Student: The target is a DUF5340 domain-containing protein from Cyanophyceae: MKPIPLPSHVHYELLLQLLERKTLAAVEQQPALKEQVQQMIISLRKAFAQQKQLEDICKQTQVSFECRWSLNSVAAPFDESPNIPSQTPSNVNHT

The starting antibody Fv, numbered sequentially along its heavy (H:) and light (L:) chains, is: VH: QVQLVQSGAEVKKPGASVKVSCKASGYTFTRYYMHWVRQAPGQGLEWIGKIDTSNGKTHFNQKFEDRATLTVDRSTSTVYMELSSLRSEDTAVYYCAKEFSFVLGYWGQGTTVTVSS VL: DIQMTQSPSSLSASVGDRVTITCRTSGNINDFAAWYQQKPGKAPKLLIYNNFILEDAVPSRFSGSGSGTDYTLTISSLQPEDFATYYCQHDDGYSWTFGGGTKVEIK

Here is the predicted structure of the unmutated complex.
Amino acid sequence: MKPIPLPSHVHYELLLQLLERKTLAAVEQQPALKEQVQQMIISLRKAFAQQKQLEDICKQTQVSFECRWSLNSVAAPFDESPNIPSQTPSNVNHT
Amino acid sequence: QVQLVQSGAEVKKPGASVKVSCKASGYTFTRYYMHWVRQAPGQGLEWIGKIDTSNGKTHFNQKFEDRATLTVDRSTSTVYMELSSLRSEDTAVYYCAKEFSFVLGYWGQGTTVTVSS
Amino acid sequence: DIQMTQSPSSLSASVGDRVTITCRTSGNINDFAAWYQQKPGKAPKLLIYNNFILEDAVPSRFSGSGSGTDYTLTISSLQPEDFATYYCQHDDGYSWTFGGGTKVEIK
Repeated sequence: MKPIPLPSHVHYELLLQLLERKTLAAVEQQPALKEQVQQMIISLRKAFAQQKQLEDICKQTQVSFECRWSLNSVAAPFDESPNIPSQTPSNVNHT
Repeated sequence: QVQLVQSGAEVKKPGASVKVSCKASGYTFTRYYMHWVRQAPGQGLEWIGKIDTSNGKTHFNQKFEDRATLTVDRSTSTVYMELSSLRSEDTAVYYCAKEFSFVLGYWGQGTTVTVSS
Repeated sequence: DIQMTQSPSSLSASVGDRVTITCRTSGNINDFAAWYQQKPGKAPKLLIYNNFILEDAVPSRFSGSGSGTDYTLTISSLQPEDFATYYCQHDDGYSWTFGGGTKVEIK
């Protein structure tokens, strides 16, 4: 059975870093906008947590998965994240 | 591998200032907030503040806002925490910690600051 | 600001016991609880974040649960290396808050 394709953890990280470091900072003094940005962050953090739970179920049931940058690629376009190995296929179920 | 290496122990008198360094390696330094947390003897963890290592923007616990300064030297991948007007209750271990996913996954070894007359 | 009240402040337990530590918050933290372990003379170690995510290399006997304003760290079968102080933590994206800690001691 081919590995289940999942989004790269770095996709969540990059969106969350932009929201925390740039967007949330820009709206700090605007309560209505701040609330909306905080809801975006909440939604993304919860989505990431659900992906981690899916990955944990896969590990426990020995189901293979791989994290992908794109529909056809597992390699990051820029490989600077400390959480993504260079040119990595599935790094969680690496055997 | 992420490593955070802090400067050595400090002994200070009341009213002085202390500056603690935290040198980071093993990751893209400018991508993540660096945090500072302290722990007085026998006490819990207390968040001091954080610095955006790319542009120097800071957020502080209100308790420290008037006395704490966070700075960054991007060329050496080093963050500094300075605490002024020291009091005996500032005696603590001071930690730097790297943020990931809104949590503090990697910590320095700690720097003991002792404030005594 | 959200206040975090951790209970108990200390507990005594034997190896093999199930241990439960509670963190209550003054407002909804949307499952953004984290848990840290600290041994004497060492920096804190992240165990769990976003209430459910177990950090890599953390044993599966550790688990987080709860929602809203009530969160729990559970150690299903206490091991000798688990005697430590445990802290809960919350953030709102601007500031971070820790609970007061729970010391787990050998009975």

Tutor: Every structure and binding effect here is predicted, not measured.

Student: Is H:Tyr27Leu + H:Tyr32Ser better, worse or the same for binding?

Tutor: Worse, by prediction, so the start remains the working design. In CDR-H1, H:Tyr32 hydrogen-bonds to the target's Glu13 and lies against Gln17, while serine only grazes Arg21. H:Tyr27 has just a faint contact to lose. The pose shifts, and losing the ring at H:32 may be the larger cost.

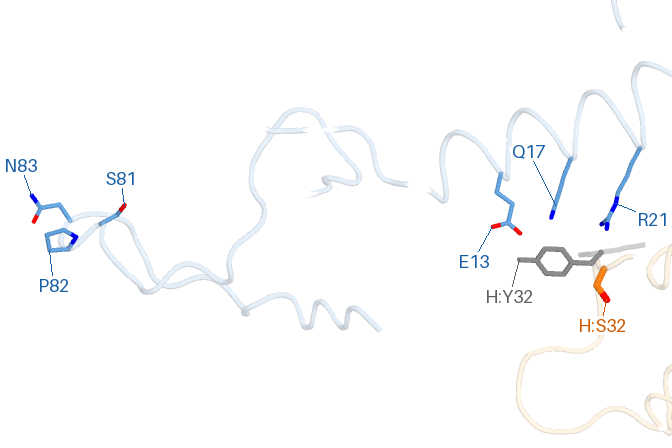
H:Tyr32Ser near Glu13, Gln17 and Arg21, with the old side chain gray, the new one orange and target residues blue. These views use one predicted model apiece and draw its polar contacts as dashes; a bond that most other predictions lack is treated as absent in the text.

Student: How does H:Phe102Gln + L:Asp92His affect the bound state?

Tutor: The modelled bound state is greatly destabilised, so both are dropped. H:Phe102 in CDR-H3 nestles among the target's Leu16, Glu20, Ile41 and Arg45, and L:Asp92 makes a backbone hydrogen bond with Gln38. The variant cannot be placed reliably, so its contacts are unknown.

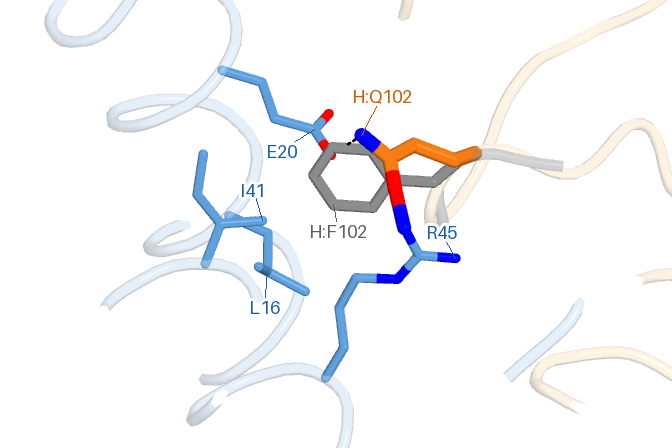
H:Phe102Gln with Leu16, Glu20, Ile41 and Arg45.

Student: Would you keep H:Lys57Arg or drop it?

Tutor: Predicted binding hardly shifts, so lysine stays. This CDR-H2 residue goes from brushing Ala25 and Glu28 to resting on the first and forming a salt bridge with the second. An exposed bridge may gain little over contact with water.

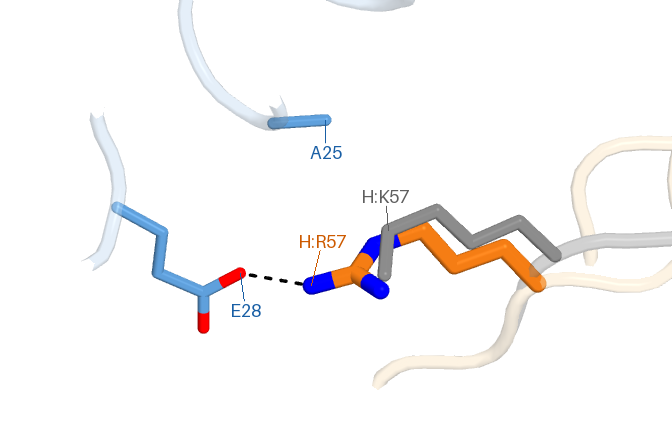
H:Lys57Arg with Ala25 and Glu28.

Student: Which direction does binding move with H:Ser54Glu + L:Gly93Met?

Tutor: Upward, in the prediction, and both join the working design. In CDR-H2, a hydrogen bond to Arg21 gives way to salt bridges with Arg21 and Lys22. In CDR-L3, glycine offers almost nothing, whereas methionine spreads over Leu24, Gln38, Ile41 and Ile42. L:Asp92 and L:Tyr94 lose hydrogen bonds, but matching charges and covering a greasy patch plausibly outweigh that.

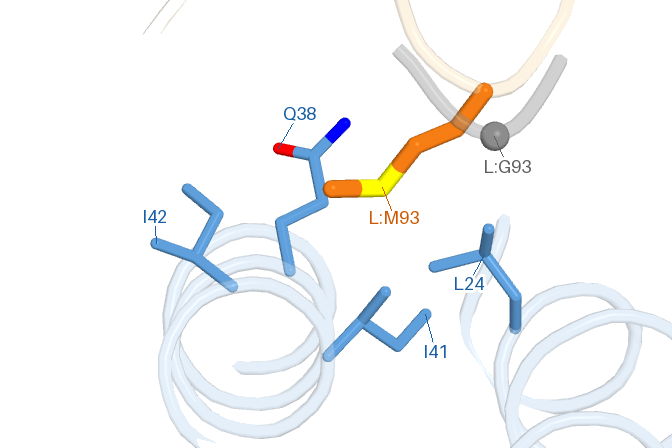
L:Gly93Met with Leu24, Gln38, Ile41 and Ile42.

Student: Estimate whether H:Phe102Asn + L:Met93Asn improves, impairs or maintains binding.

Tutor: It likely impairs it, and neither is kept. H:Asn102 hydrogen-bonds to Glu20 and Arg45 but gives up Leu16 and Ile41, while L:Asn93 leaves methionine's patch for Glu20. The pose moves and H:Lys50 loses its salt bridge to Glu20. Small amides seem poor replacements for hydrophobic bulk here.

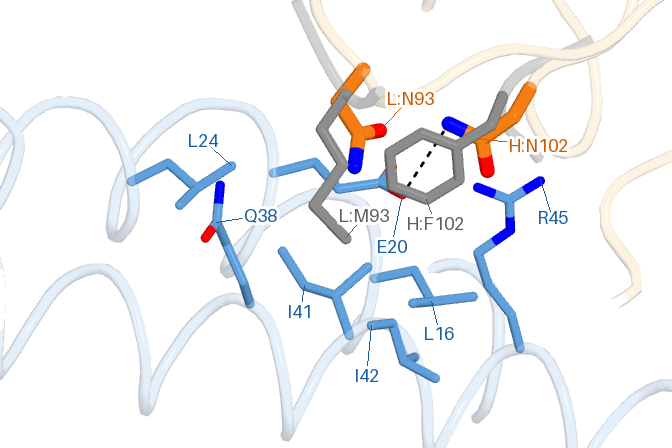
H:Phe102Asn + L:Met93Asn amid Leu16, Glu20, Leu24, Ile41, Ile42 and Arg45.

Student: Would H:Tyr32Phe + L:Met93Phe hurt the binder's grip?

Tutor: No, predicted binding holds steady, and the working design stands. L:Phe93 covers the same patch as methionine. H:Phe32 keeps Gln17 but lacks the hydroxyl for Glu13, which H:Phe100 now touches in a shifted pose. Both swaps appear tolerable, though their effects could offset.

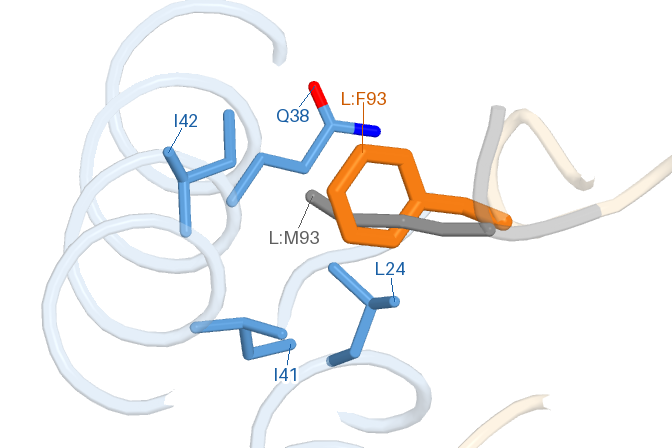
L:Met93Phe with Leu24, Gln38, Ile41 and Ile42.

Student: Is H:Arg31Asp + H:Ser101Phe better, worse or the same?

Tutor: Better, as modelled, and both carry forward. Serine in CDR-H3 only skims Arg45, but phenylalanine reaches Tyr12, Glu13, Leu16 and Phe48, a largely nonpolar surface suited to a ring. H:31 keeps its backbone hydrogen bond with Arg21, and an acid may suit that basic neighbour. L:Asn50 also gains a bond to Arg45's backbone. Neither edit can be credited alone.

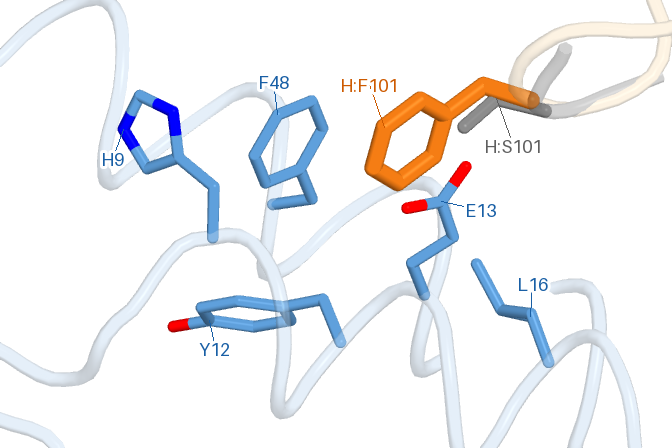
H:Ser101Phe with His9, Tyr12, Glu13, Leu16 and Phe48.

Student: What does H:Asp31Glu do to the bound state?

Tutor: The computed bound state is essentially unaltered, so aspartate stays. The charge is the same, and the backbone bond with Arg21 survives the longer side chain.

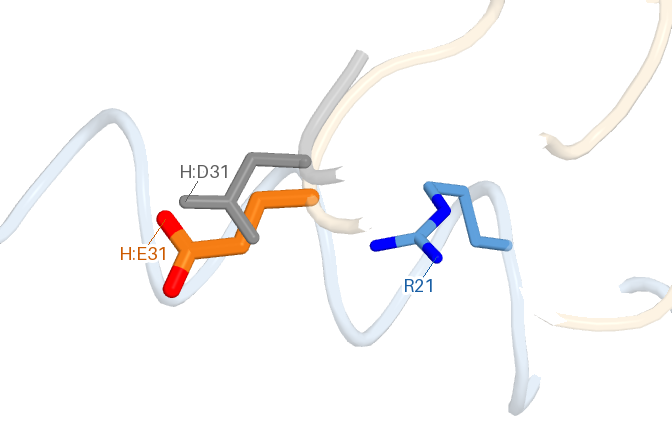
H:Asp31Glu beside Arg21.

Student: Keep or drop L:Tyr94Met?

Tutor: Either would do, since predicted binding is level, and tyrosine remains. Its CDR-L3 ring leans on Lys34, whereas methionine only brushes Lys34 and Gln38. The pose shifts, taking L:Met93 off Leu24 and bringing the heavy chain against His94 in the target's tail. The ring seems dispensable.

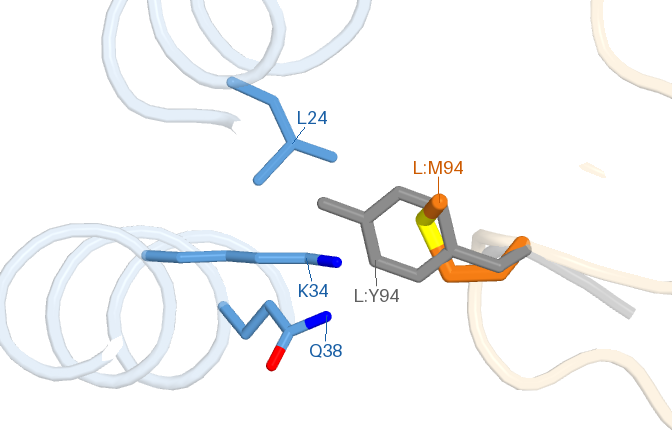
L:Tyr94Met with Leu24, Lys34 and Gln38.

Student: Which way does binding go with H:Asn55Phe + L:Asp91Asn?

Tutor: Downward, by prediction, so both are discarded. H:Phe55 in CDR-H2 settles against Lys22, but H:Glu54 loses its salt bridge there. In CDR-L3, neutral L:Asn91 trades the salt bridge with Arg45 for a backbone hydrogen bond. Either lost charge pair could explain the decline.

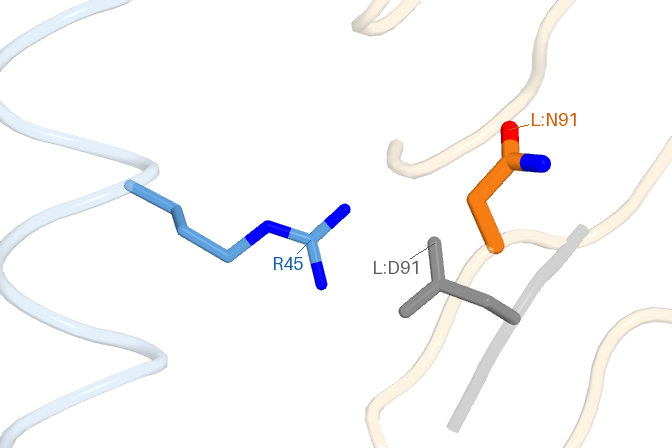
L:Asp91Asn beside Arg45, with the old binder laid onto the new pose.

Student: What is your estimate for H:Thr30Tyr + L:Ile53Glu?

Tutor: It likely impairs binding, so neither stays. H:30 retains its backbone bond with Arg21. L:Ile53 in CDR-L2 lies against Phe48, Ala49 and Lys52, while glutamate loses Phe48 and comes near the target's Asp56. The pose shifts, and repulsion with poorer packing is a plausible cause.

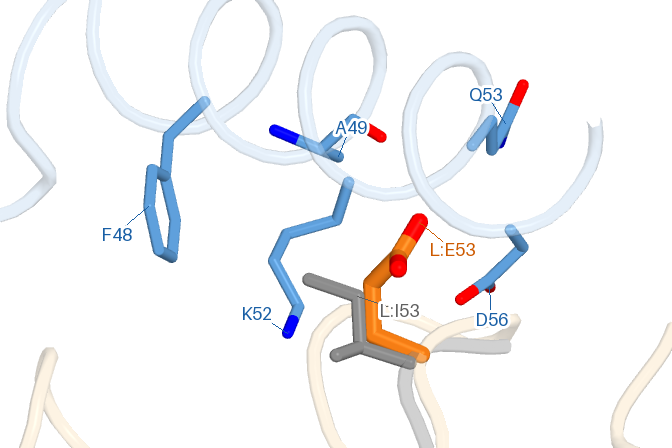
L:Ile53Glu with Phe48, Ala49, Lys52, Gln53 and Asp56.

Student: Would H:Tyr32His + L:Asn50Gln weaken the grip?

Tutor: No, it should hold steady, leaving the working design unchanged. Histidine loses the Glu13 hydrogen bond and only grazes Glu13, Gln17 and Arg21. L:Gln50 in CDR-L2 keeps the bond to Arg45's backbone and adds packing against that residue, perhaps compensating.

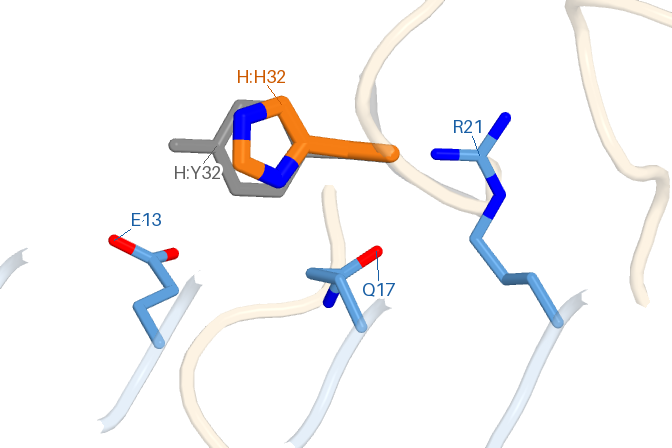
H:Tyr32His with Glu13, Gln17 and Arg21.

Student: Is H:Phe101Leu + L:Met93Ile better, worse or the same?

Tutor: Worse, in the prediction, and both are set aside. Leucine keeps Glu13 and Phe48 but misses Tyr12 and Leu16. Isoleucine keeps Gln38 and Ile41 but misses Leu24 and Ile42. Both are hydrophobic, so reach and shape apparently matter too.

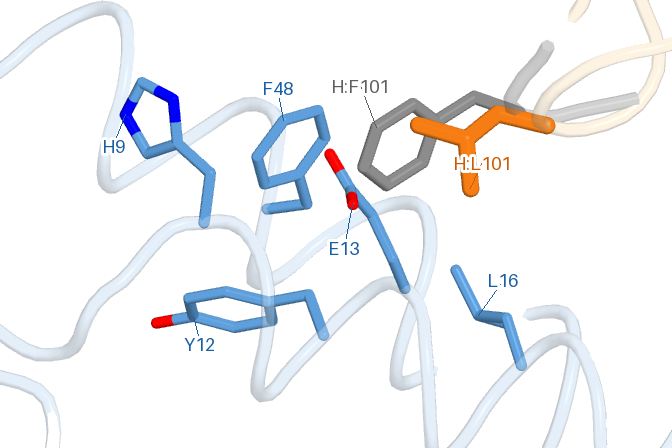
H:Phe101Leu with His9, Tyr12, Glu13, Leu16 and Phe48.

Student: How would you characterise the bound state with L:Asn30Met + L:Met93Asn?

Tutor: It is predicted to be destabilised, so neither is adopted. In CDR-L1, L:30 exchanges packing against Ile42 for a backbone hydrogen bond with Lys46. L:Asn93 makes only glancing contacts where methionine fits snugly, probably leaving that nonpolar patch poorly covered.

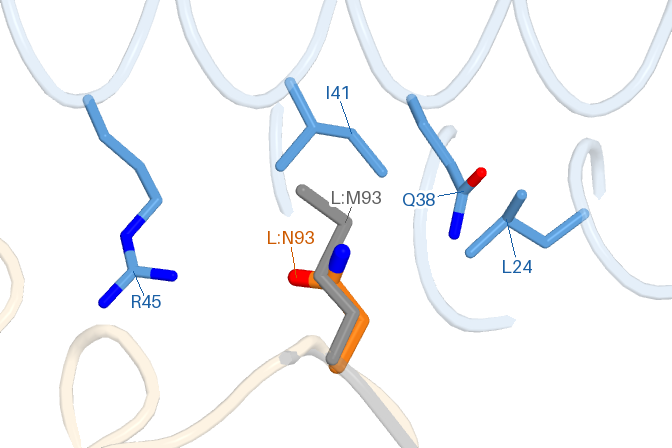
L:Met93Asn with Leu24, Gln38, Ile41 and Arg45, the old binder laid onto the new pose.

Student: Would you keep H:Thr30Gln + H:Phe102Gln?

Tutor: Drop it, because predicted binding suffers. H:30 again preserves its backbone bond with Arg21. H:Gln102 hydrogen-bonds to Glu20 and touches Arg45 but abandons Leu16 and Ile41. Every polar replacement here accompanies a decline, which points to the ring, although each comes with another edit.

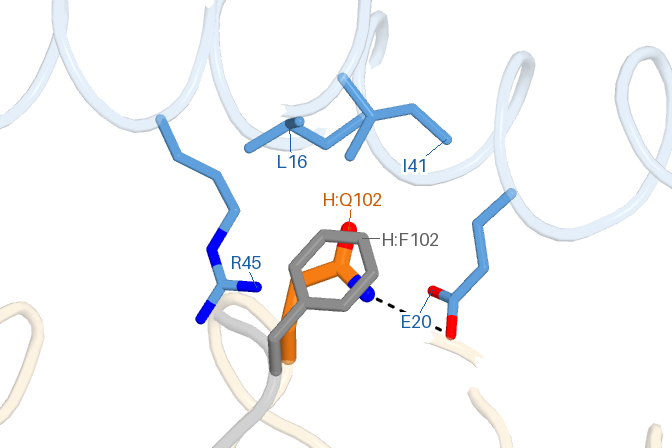
H:Phe102Gln with Leu16, Glu20, Ile41 and Arg45.

Student: Where does binding move with L:Phe32Leu?

Tutor: Upward, as computed, so leucine enters the working design. This CDR-L1 residue still lies against Ile42 and Arg45 but no longer against Lys46. The smaller side chain might fit more comfortably, but the contacts don't explain the gain.

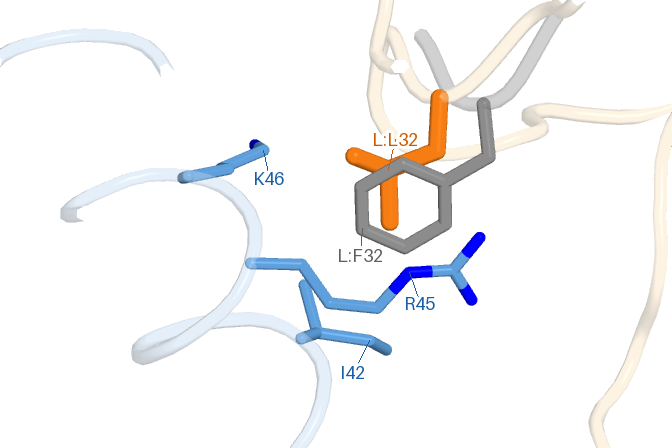
L:Phe32Leu with Ile42, Arg45 and Lys46.

Student: Which design is best overall?

Tutor: The one from that step, carrying H:Arg31Asp + H:Ser54Glu + H:Ser101Phe + L:Phe32Leu + L:Gly93Met. It is predicted to bind far better than the start, with a confidently modelled interface: VH: QVQLVQSGAEVKKPGASVKVSCKASGYTFTDYYMHWVRQAPGQGLEWIGKIDTENGKTHFNQKFEDRATLTVDRSTSTVYMELSSLRSEDTAVYYCAKEFFFVLGYWGQGTTVTVSS VL: DIQMTQSPSSLSASVGDRVTITCRTSGNINDLAAWYQQKPGKAPKLLIYNNFILEDAVPSRFSGSGSGTDYTLTISSLQPEDFATYYCQHDDMYSWTFGGGTKVEIK

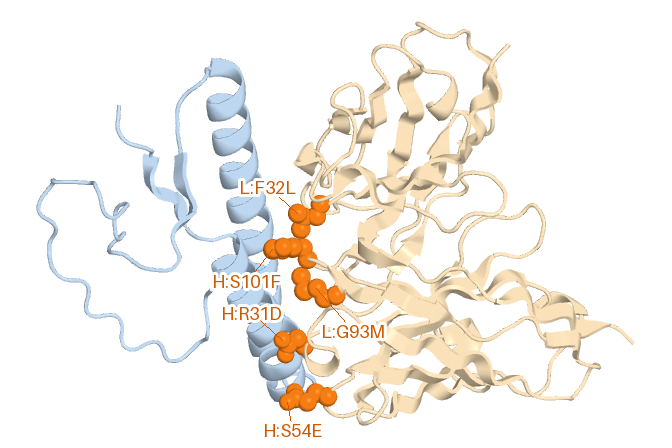
The final complex, target pale blue and binder pale orange, with side chains that differ from the start as orange spheres.

Student: So what does this target want from a binder?

Tutor: The predictions favor broad hydrophobic cover of its helices: phenylalanine at H:101 for Tyr12, Leu16 and Phe48, phenylalanine at H:102 for Leu16 and Ile41, and methionine or phenylalanine at L:93 for Leu24, Ile41 and Ile42. They also favor isoleucine at L:53, leucine over phenylalanine at L:32, and a ring at H:32.

Around that core they favor complementary charges: H:Asp52 and H:Glu54 at the basic Arg21 and Lys22 patch, L:Asp91 at Arg45, and H:Lys50 at Glu20. Most of this is inferred from paired edits, but the changes to avoid appear to be polar or shorter-reaching side chains in the core, neutralising Arg45's partner, and an acid near the target's Asp56.